Sequence changes in an antibody Fv against a CHC2 zinc finger domain-containing protein

The target is the CHC2 zinc finger domain-containing protein from Streptosporangiaceae, possibly one domain of it.

Target sequence: MTSINDPLNDRELFLLKAASPILDVVREHVDLQPTEEGGVKGLCPFHEETIPSFHVTPERGTWYCFGCSNGGDVVRFVEKLNNLTYAEAAVFLLRRLSRPTPPQVEQLKKLVGAPLRSV

Starting antibody, heavy chain (HC) and light chain (LC), each numbered sequentially: VH: QVQLQQSGAELVRPGTSVKVSCKASGYTSTDQSMQWIKQRPGQGLEWIGVIHEVLGVTDYNANFKGKATLTADKSSSIVYMQLSSLTSDDSAVYFCARPTSIDRGALEYWGQGTTLTVSS VL: DVVMTQTPLSLPVSLGDQASISCSSSQSLLRSNGTNFLHWYLQKPGQSPKLLIYKASNRASGVPDRFSGSGSGTYFTLKISRVEAEDLGVYFCSQSLNIPLTFGGGTKLEIK

Predicted complex (target, then binder):
């Protein structure tokens, strides 16, 4: 059922994303400045540029870069940043949760955390 | 087959605003961004900005910040460009364009152009 | 912004001649994966630009093989091996490595 290659169903993935706000995760790696439209932008970590084209829309939980046409959710961001599979990126985000989290997220951590090294 | 249909020519007075539309049809969904380009008579091409049709994210050439505003109606696949505080320098043909599925920076599909004339 | 410089501004030819148009950029357009983000367009009178060449050397769909692109980094060339009447118009190069997209000033291909 749950494995490193497909560790989360849609409900579990939704809870993980809710516990990992995209702005908080991206801000650890990209210097983001406000835009007039209410989002933020910065230099893309996935391609070389000197003028910011990497956008985060926190209320949608998405990012998009006009310079390289890549985008996605917070899991996709981690996937590209660390050269991981989608499943490995989800595990990375779960291990990042060091604070008390909603009981459903804590139960999800238990399901995915066991035998991660076998991947 | 992708087609970009723009709204018709506009004749307007200085100081007013105008809104140009671009409707995409015949779609392949490799990139959902729409770009806008200005061409004054006998002159080169100037990039105005880009909008993502679904996400609504925009980015602009600094020369057009405050002049152009891009919006999208994601339910109808229509993108709009509003030009404000019009002057004679805004008289031009305006194109919407979209990249090929092969290369996201190569603009394979172009609208027919919308001619804007700002008369004093 | 990346500055694109085209030469010549005007290129008079006879039908059947070879034509050559140059484009240079203020920055390298070459990515580490070997891709050059340089494109060529033709705009005929009263028409929208049409994509001819993408990524320096790849012909767009429906473009005749008499059109070829070459070059890398900061210097690129578009060649037309035998000019036909339908090839007349203004040619633009553009870069898509960085926003804003920028275009060369154009080269008008016209009959002598």
């Amino acid at each position: 059922m749950t494995s490193i290659n497909d560790p989360l169903n849609d409900r579990e993935l939704f809870l993980l994303k809710a516990a990992s706000p995209i702005l908080d995760v991206v801000r650890e790696h990209v210097d983001l400045q406000p835009t007039e439209e209410g989002g933020v932008k910065g230099l893309c970590p996935f391609h070389e540029e000197t003028i910011p084209s990497f956008h985060v829309t926190p209320e949608r939980g998405t990012w998009y870069c006009f310079g390289c046409s890549n985008g996605g959710d917070v899991v996709r961001f981690v996937e590209k940043l660390n050269n991981l599979t989608y499943a490995e990126a989800a595990v990375f985000l779960l291990r990042r949760l060091s604070r008390p989290t909603p009981p459903q997220v804590e139960q999800l951590k238990k399901l995915v955390g066991a035998p991660l090294r076998s991947v | 087959q992708v087609q970009l249909q723009q709204s018709g020519a506009e004749l307007v007075r200085p100081g007013t605003s105008v809104k140009v539309s671009c409707k995409a049809s015949g779609y392949t969904s490799t990139d959902q961004s729409m770009q806008w380009i200005k061409q004054r008579p006998g002159q080169g091409l100037e990039w105005i900005g880009v909008i993502h049709e679904v996400l609504g994210v925009t980015d602009y050439n600094a020369n057009f910040k405050g002049k152009a505003t891009l919006t999208a109606d994601k339910s109808s696949s229509i993108v709009y460009m509003q030009l404000s505080s019009l002057t004679s320098d805004d008289s031009a043909v305006y194109f919407c364009a979209r990249p090929t599925s092969i290369d996201r920076g190569a603009l394979e599909y172009w609208g027919q152009g919308t001619t804007l004339t700002v008369s004093s | 912004d990346v500055v694109m410089t085209q030469t010549p501004l005007s290129l008079p030819v006879s039908l059947g001649d070879q034509a050559s148009i140059s484009c240079s950029s203020s920055q390298s357009l070459l990515r580490s994966n070997g891709t050059n983000f340089l494109h060529w367009y033709l705009q005929k009178p009263g028409q929208s630009p049409k994509l001819l060449i993408y990524k320096a050397s790849n012909r767009a769909s429906g473009v005749p093989d008499r059109f070829s692109g070459s070059g890398s980094g900061t210097y690129f060339t578009l060649k037309i091996s035998r000019v036909e009447a339908e090839d007349l118009g203004v040619y633009f190069c553009s870069q898509s490595l960085n926003i804003p997209l920028t275009f060369g000033g154009g080269t008008k291909l016209e009959i002598k």

The structures and the binding effects described here are all computed; they are plausible, but nothing was measured.

The first round combined three mutations: HC H52->Y and HC L55->I in CDR-H2, and LC N98->G in CDR-L3. In the starting antibody, H52 and L55 both packed against target Y64, while N98 only grazed target E49 and T50. The triple mutant ranked far lower and is expected to reduce affinity strongly, so the starting antibody remained the parent sequence. The prediction could not settle on a reliable placement for the new residues. One possible contributor is G98, which has no side chain to offer the target.

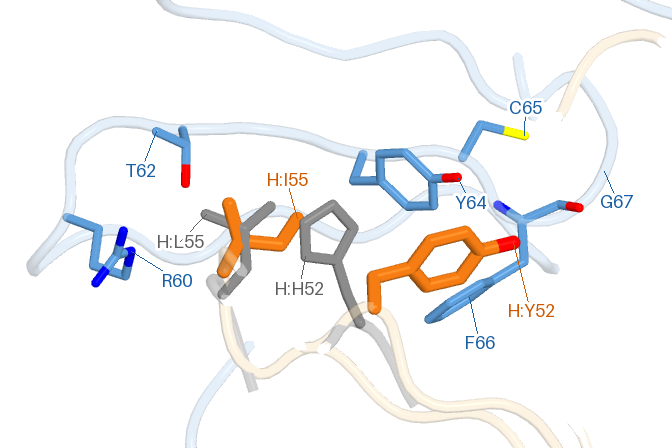
Close-up of HC H52->Y and HC L55->I laid onto the parent's pose, near target R60, Y64 and F66, with old side chains gray, new ones orange and target residues blue. Dashes in these pictures mark polar contacts in a single prediction; only those that persist from model to model count as bonds in the text.

Round two brought together HC D31->E in CDR-H1 with HC H52->F and HC D59->Y in CDR-H2. D31 hydrogen-bonded to target Y64 and S69, and H52 packed on Y64. D59 formed a salt bridge with target K41, hydrogen-bonded to H55, and packed on H55 and F66. A large predicted loss of affinity followed, and the parent sequence was kept. No dependable contacts could be assigned to the mutant. The loss of D59's negative charge probably hurt, because a neutral tyrosine cannot form a salt bridge with K41.

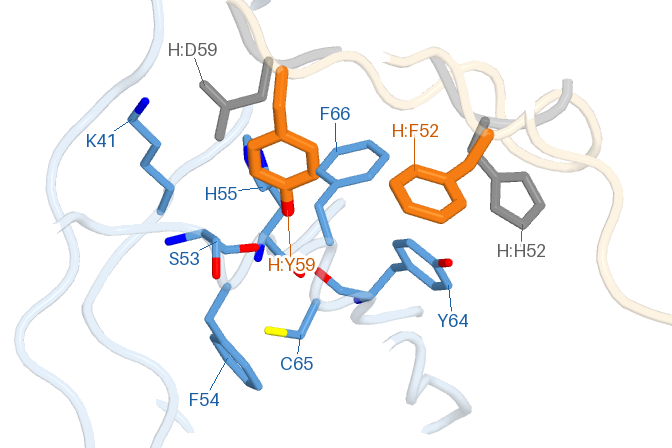
Close-up of HC H52->F and HC D59->Y laid onto the parent's pose, with target K41, H55, Y64 and F66 among the residues drawn.

In round three the mutations were HC D31->L and HC H52->T. They replaced the aspartate that hydrogen-bonded to target Y64 and S69, and the histidine that packed on Y64. This pair also ranked far below the parent sequence, which stayed in place. Its binding arrangement was too uncertain to read contacts from. Leucine's side chain cannot hydrogen-bond, so losing the polar link at position 31 is a likely part of the problem, though the two mutations were not separated.

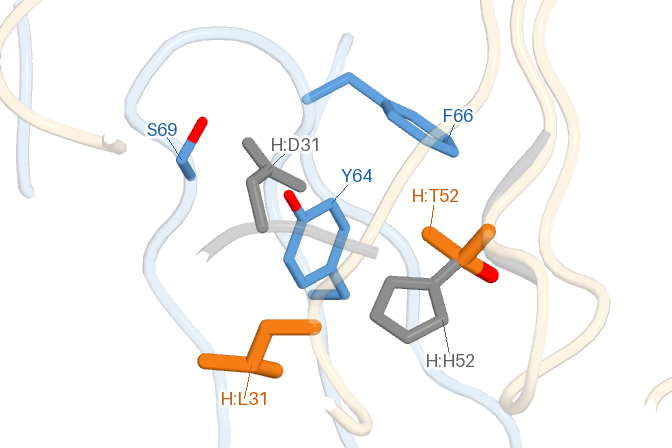
Close-up of HC D31->L and HC H52->T laid onto the parent's pose, with target Y64, F66 and S69.

Round four paired HC V57->I in CDR-H2 with LC N33->D in CDR-L1. V57 packed on target H55 and F66; N33 had no lasting contact with the target. The predicted affinity was essentially unchanged, and the parent sequence was not replaced. I57 kept both of V57's neighbors and added Y64, as its slightly larger apolar side chain might allow, while D33 still made no steady contact. Elsewhere, the backbone of HC I102 gained a hydrogen bond to target S69, and HC R104 gained a hydrogen bond to H47 and a salt bridge with E49. The contacts do not explain why these additions brought no predicted benefit.

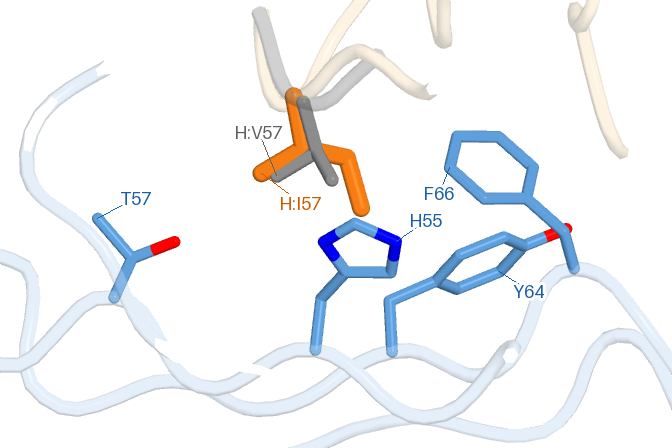
Close-up of HC V57->I, with target H55, T57, Y64 and F66.

For round five, the mutations were HC R104->N in CDR-H3, LC R31->S in CDR-L1 and LC I99->F in CDR-L3. In the parent sequence, R104 lightly touched target C68 and S69, R31 brushed H47, and I99 made slight contact with I51, S53 and F66. The combination ranked lower and is expected to reduce affinity, so it was not carried forward. The new side chains had no trustworthy placement. Two positive charges were lost opposite a site that includes the acidic residues E48 and E49, which may have contributed.

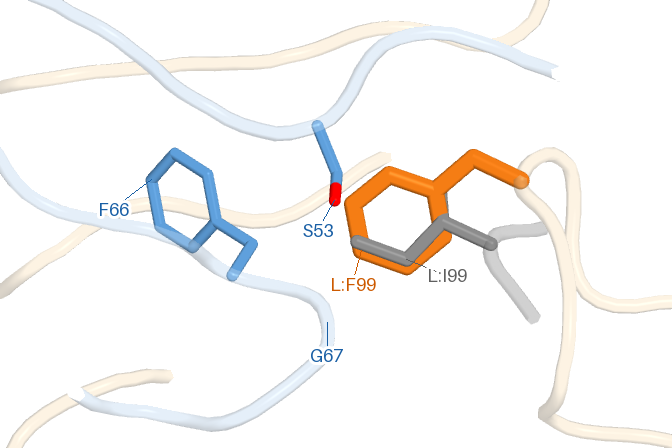
Close-up of LC I99->F, with target S53, F66 and G67.

Round six tested HC I51->L, HC R104->F and LC I99->K together. I51, in CDR-H2, only skimmed target F66; R104 and I99 had the same light contacts as before. The result was a much lower rank, and the parent sequence stood. Again, no binding arrangement could be trusted. Lysine at LC 99 would put a positive charge beside apolar I51 and F66, a plausible mismatch, but the round cannot single it out.

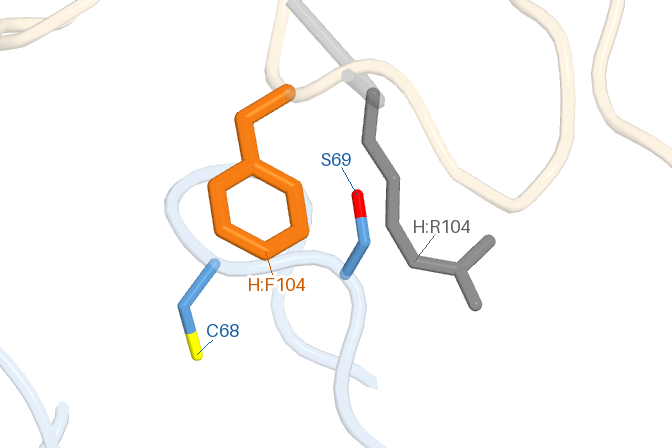
Close-up of HC R104->F laid onto the parent's pose, with target C68 and S69.

In round seven, HC L55->W was combined with HC R104->N and LC R31->Y. L55 packed on target Y64, while R104 and R31 sat at the edges of C68, S69 and H47. Affinity is expected to fall sharply, and the parent sequence was retained. The modelled complex gave no contacts worth interpreting. Tryptophan is much bulkier than leucine and may not have fitted against Y64, although the two arginine replacements could also have contributed.

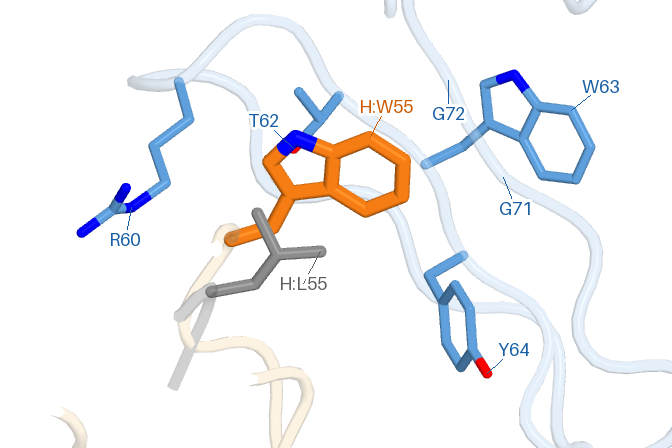
Close-up of HC L55->W, with target R60, W63, Y64 and G71 among the residues drawn.

Round eight joined HC L55->T and HC T58->Y in CDR-H2 with LC S96->Y in CDR-L3. L55 again supplied packing on target Y64, T58 made marginal contact with E37, H55 and F66, and S96 had no lasting contact. The trio ranked lower than the parent sequence, which was kept, and no firm position emerged for the replacements. Threonine is smaller and more polar than leucine, so weaker apolar packing on Y64 is a reasonable suspicion.

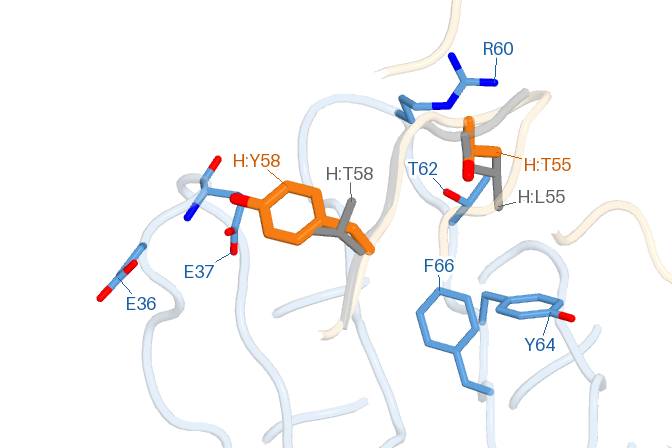
Close-up of HC L55->T and HC T58->Y laid onto the parent's pose, with target E37, R60, Y64 and F66 among the residues drawn.

Round nine introduced HC H52->R, HC V57->W and LC I99->N. The original residues packed on target Y64 (H52), packed on H55 and F66 (V57), and lightly touched I51, S53 and F66 (I99). The outcome was a large predicted loss, leaving the parent sequence unchanged, and the mutant's contacts could not be resolved. Tryptophan is far larger than valine, so crowding near H55 and F66 is one possible cause; the smaller step to isoleucine had been tolerated in round four.

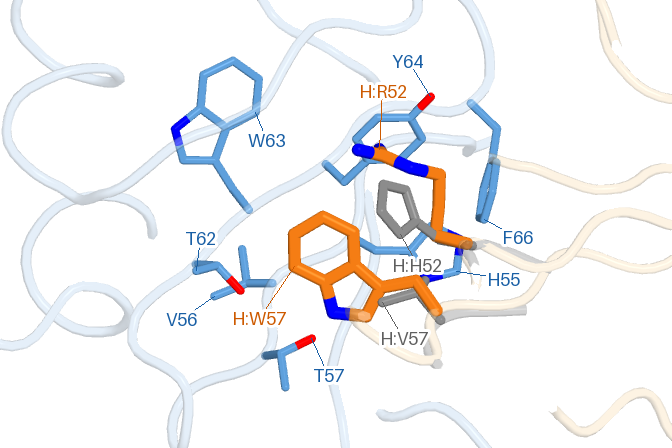
Close-up of HC H52->R and HC V57->W laid onto the parent's pose, with target H55, T57, Y64 and F66 among the residues drawn.

The mutations in round ten were HC V50->L and HC R104->A. V50, in CDR-H2, packed on target F66, and R104 had its slight contact with C68 and S69. The pair ranked far lower, and the parent sequence was carried on. There was no credible interface to compare. Alanine removes both the charge and the length of arginine, which may have mattered, but the extra bulk of L50 cannot be ruled out.

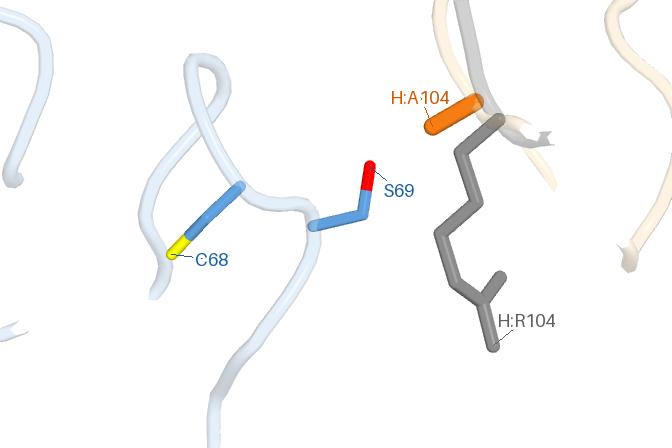
Close-up of HC R104->A laid onto the parent's pose, with target C68 and S69.

Round eleven combined HC H52->N with LC L97->W and LC L101->Y, both in CDR-L3. H52 packed on target Y64, whereas neither light-chain leucine had a steady contact. This version ranked far higher, is expected to enhance affinity strongly, and became the new parent sequence. N52 packed on both Y64 and F66, W97 packed across E48, E49 and T50, and the Y101 side chain hydrogen-bonded to the backbone of F66. The broad aromatic surface of W97 probably helped by covering a patch the leucine had left untouched, but the three contributions were not isolated.

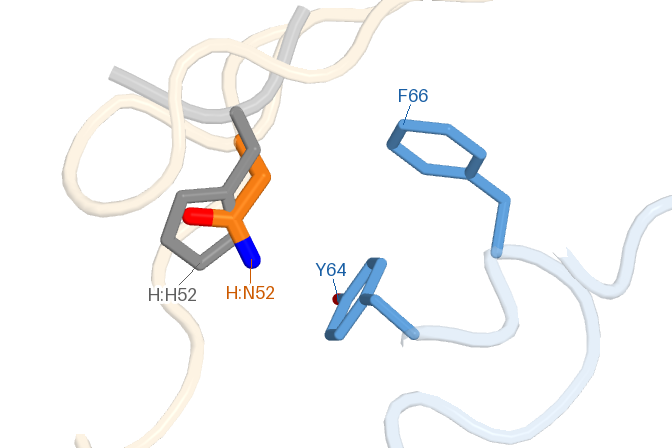
Close-up of HC H52->N, with target Y64 and F66.

Round twelve changed this new parent sequence with HC N52->V, LC W97->K and LC N98->P. N52 and W97 had the packing just described. The side chain of N98 hydrogen-bonded to T50 and to the backbone of T50 and I51, and also packed on I51. Predicted affinity dropped greatly, so all three mutations were discarded. The new residues had no reliable placement. Proline lacks the side-chain amide of asparagine and could not replace those hydrogen bonds, a likely contributor to the loss.

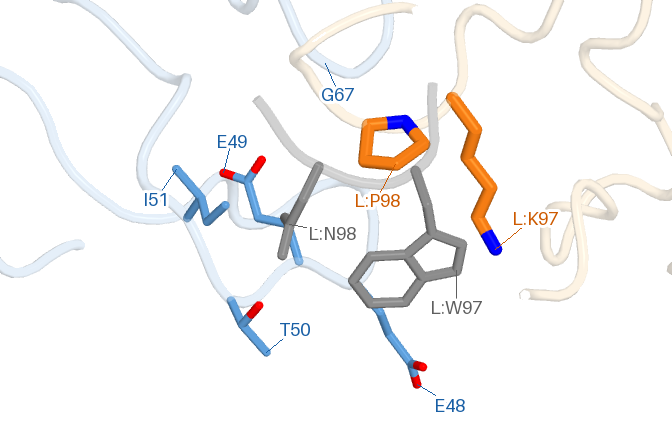
Close-up of LC W97->K and LC N98->P, with target E48, E49, T50 and I51 among the residues drawn.

Round thirteen tried HC S33->D in CDR-H1 with HC L55->K and HC T58->S in CDR-H2. S33 barely met target Y64, L55 packed on Y64, and T58 had marginal contact with E37, H55 and F66. The trio ranked lower, and the parent from round eleven was kept. Here the contacts were clear: D33 hydrogen-bonded to Y64 and packed on Y64 and F66, K55 still packed on Y64, and S58 behaved like T58. N52 gained a hydrogen bond to Y64 but lost its packing on F66, and V57 lost its packing on H55. The lost packing may have outweighed the polar gains.

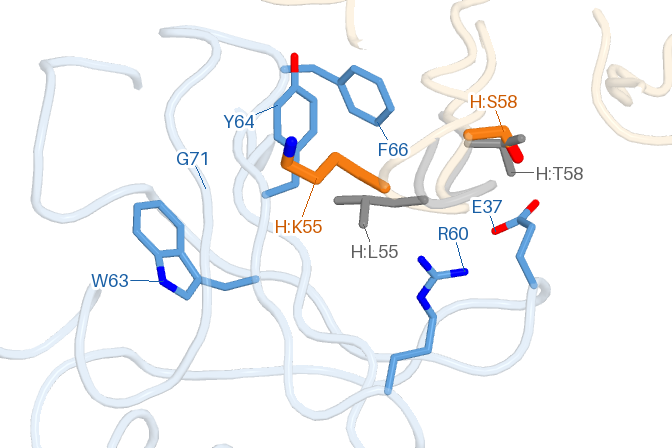
Close-up of HC L55->K and HC T58->S, with target E37, R60, Y64 and F66 among the residues drawn.

Round fourteen placed two mutations in CDR-H3, HC P99->I and HC I102->P. P99 had no steady contact with the target, while I102 packed on S69. The double mutant ranked higher, is expected to enhance affinity, and replaced the parent sequence. I99 just reached S69, and P102 kept the packing on it. Such small differences do not account for the improvement.

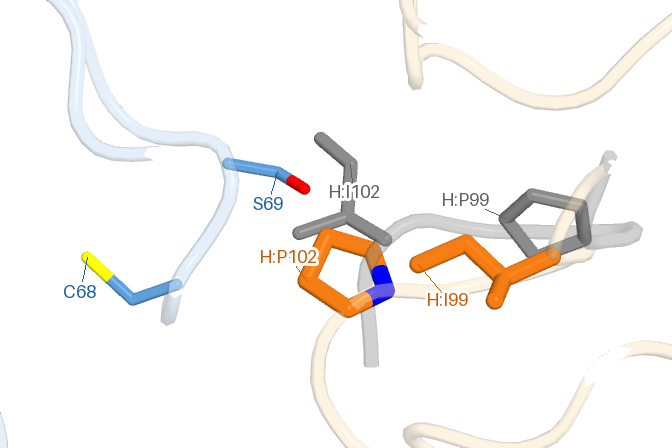
Close-up of HC P99->I and HC I102->P, with target C68 and S69.

The round-fourteen antibody was the best overall, with a predicted affinity far above that of the starting antibody. It carries HC H52->N, P99->I and I102->P, and LC L97->W and L101->Y.

Final antibody: VH: QVQLQQSGAELVRPGTSVKVSCKASGYTSTDQSMQWIKQRPGQGLEWIGVINEVLGVTDYNANFKGKATLTADKSSSIVYMQLSSLTSDDSAVYFCARITSPDRGALEYWGQGTTLTVSS VL: DVVMTQTPLSLPVSLGDQASISCSSSQSLLRSNGTNFLHWYLQKPGQSPKLLIYKASNRASGVPDRFSGSGSGTYFTLKISRVEAEDLGVYFCSQSWNIPYTFGGGTKLEIK

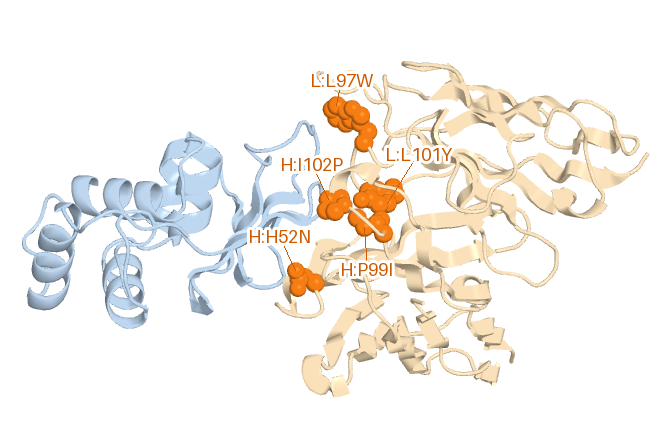
The whole final complex, with the target pale blue, the antibody pale orange, and the side chains that differ from the start shown as orange spheres.

The predictions favor a heavy chain that meets target Y64 and F66 with compact packing. HC V50, L55 and V57 suit this role. At 55, isoleucine, tryptophan, threonine and lysine all appeared in lower-ranked combinations; at 57, isoleucine was neutral, while tryptophan came with a large loss. Asparagine was the only replacement at HC 52 found in an improved design, although its own share is unknown. Acidic residues are favored at HC 31, to hydrogen-bond to Y64, and at HC 59, to pair with K41. Glutamate at 31 was tested only alongside other changes, so the preference for aspartate there is tentative.

On the light chain, the favored features are a broad aromatic at 97 over E48, E49 and T50, and asparagine at 98 to hydrogen-bond around T50 and I51. LC R31 and S32 add hydrogen bonds to E48, and I99 packs on S53. The Y101 contact from round eleven was not among the main contacts of the final complex, so its value is less certain. It seems prudent to avoid lysine at LC 97, glycine or proline at LC 98, and the replacements tried at HC R104 and LC I99, all of which appeared only in lower-ranked combinations. The CDR-H3 pair I99 and P102 is best kept together, since neither was tested alone.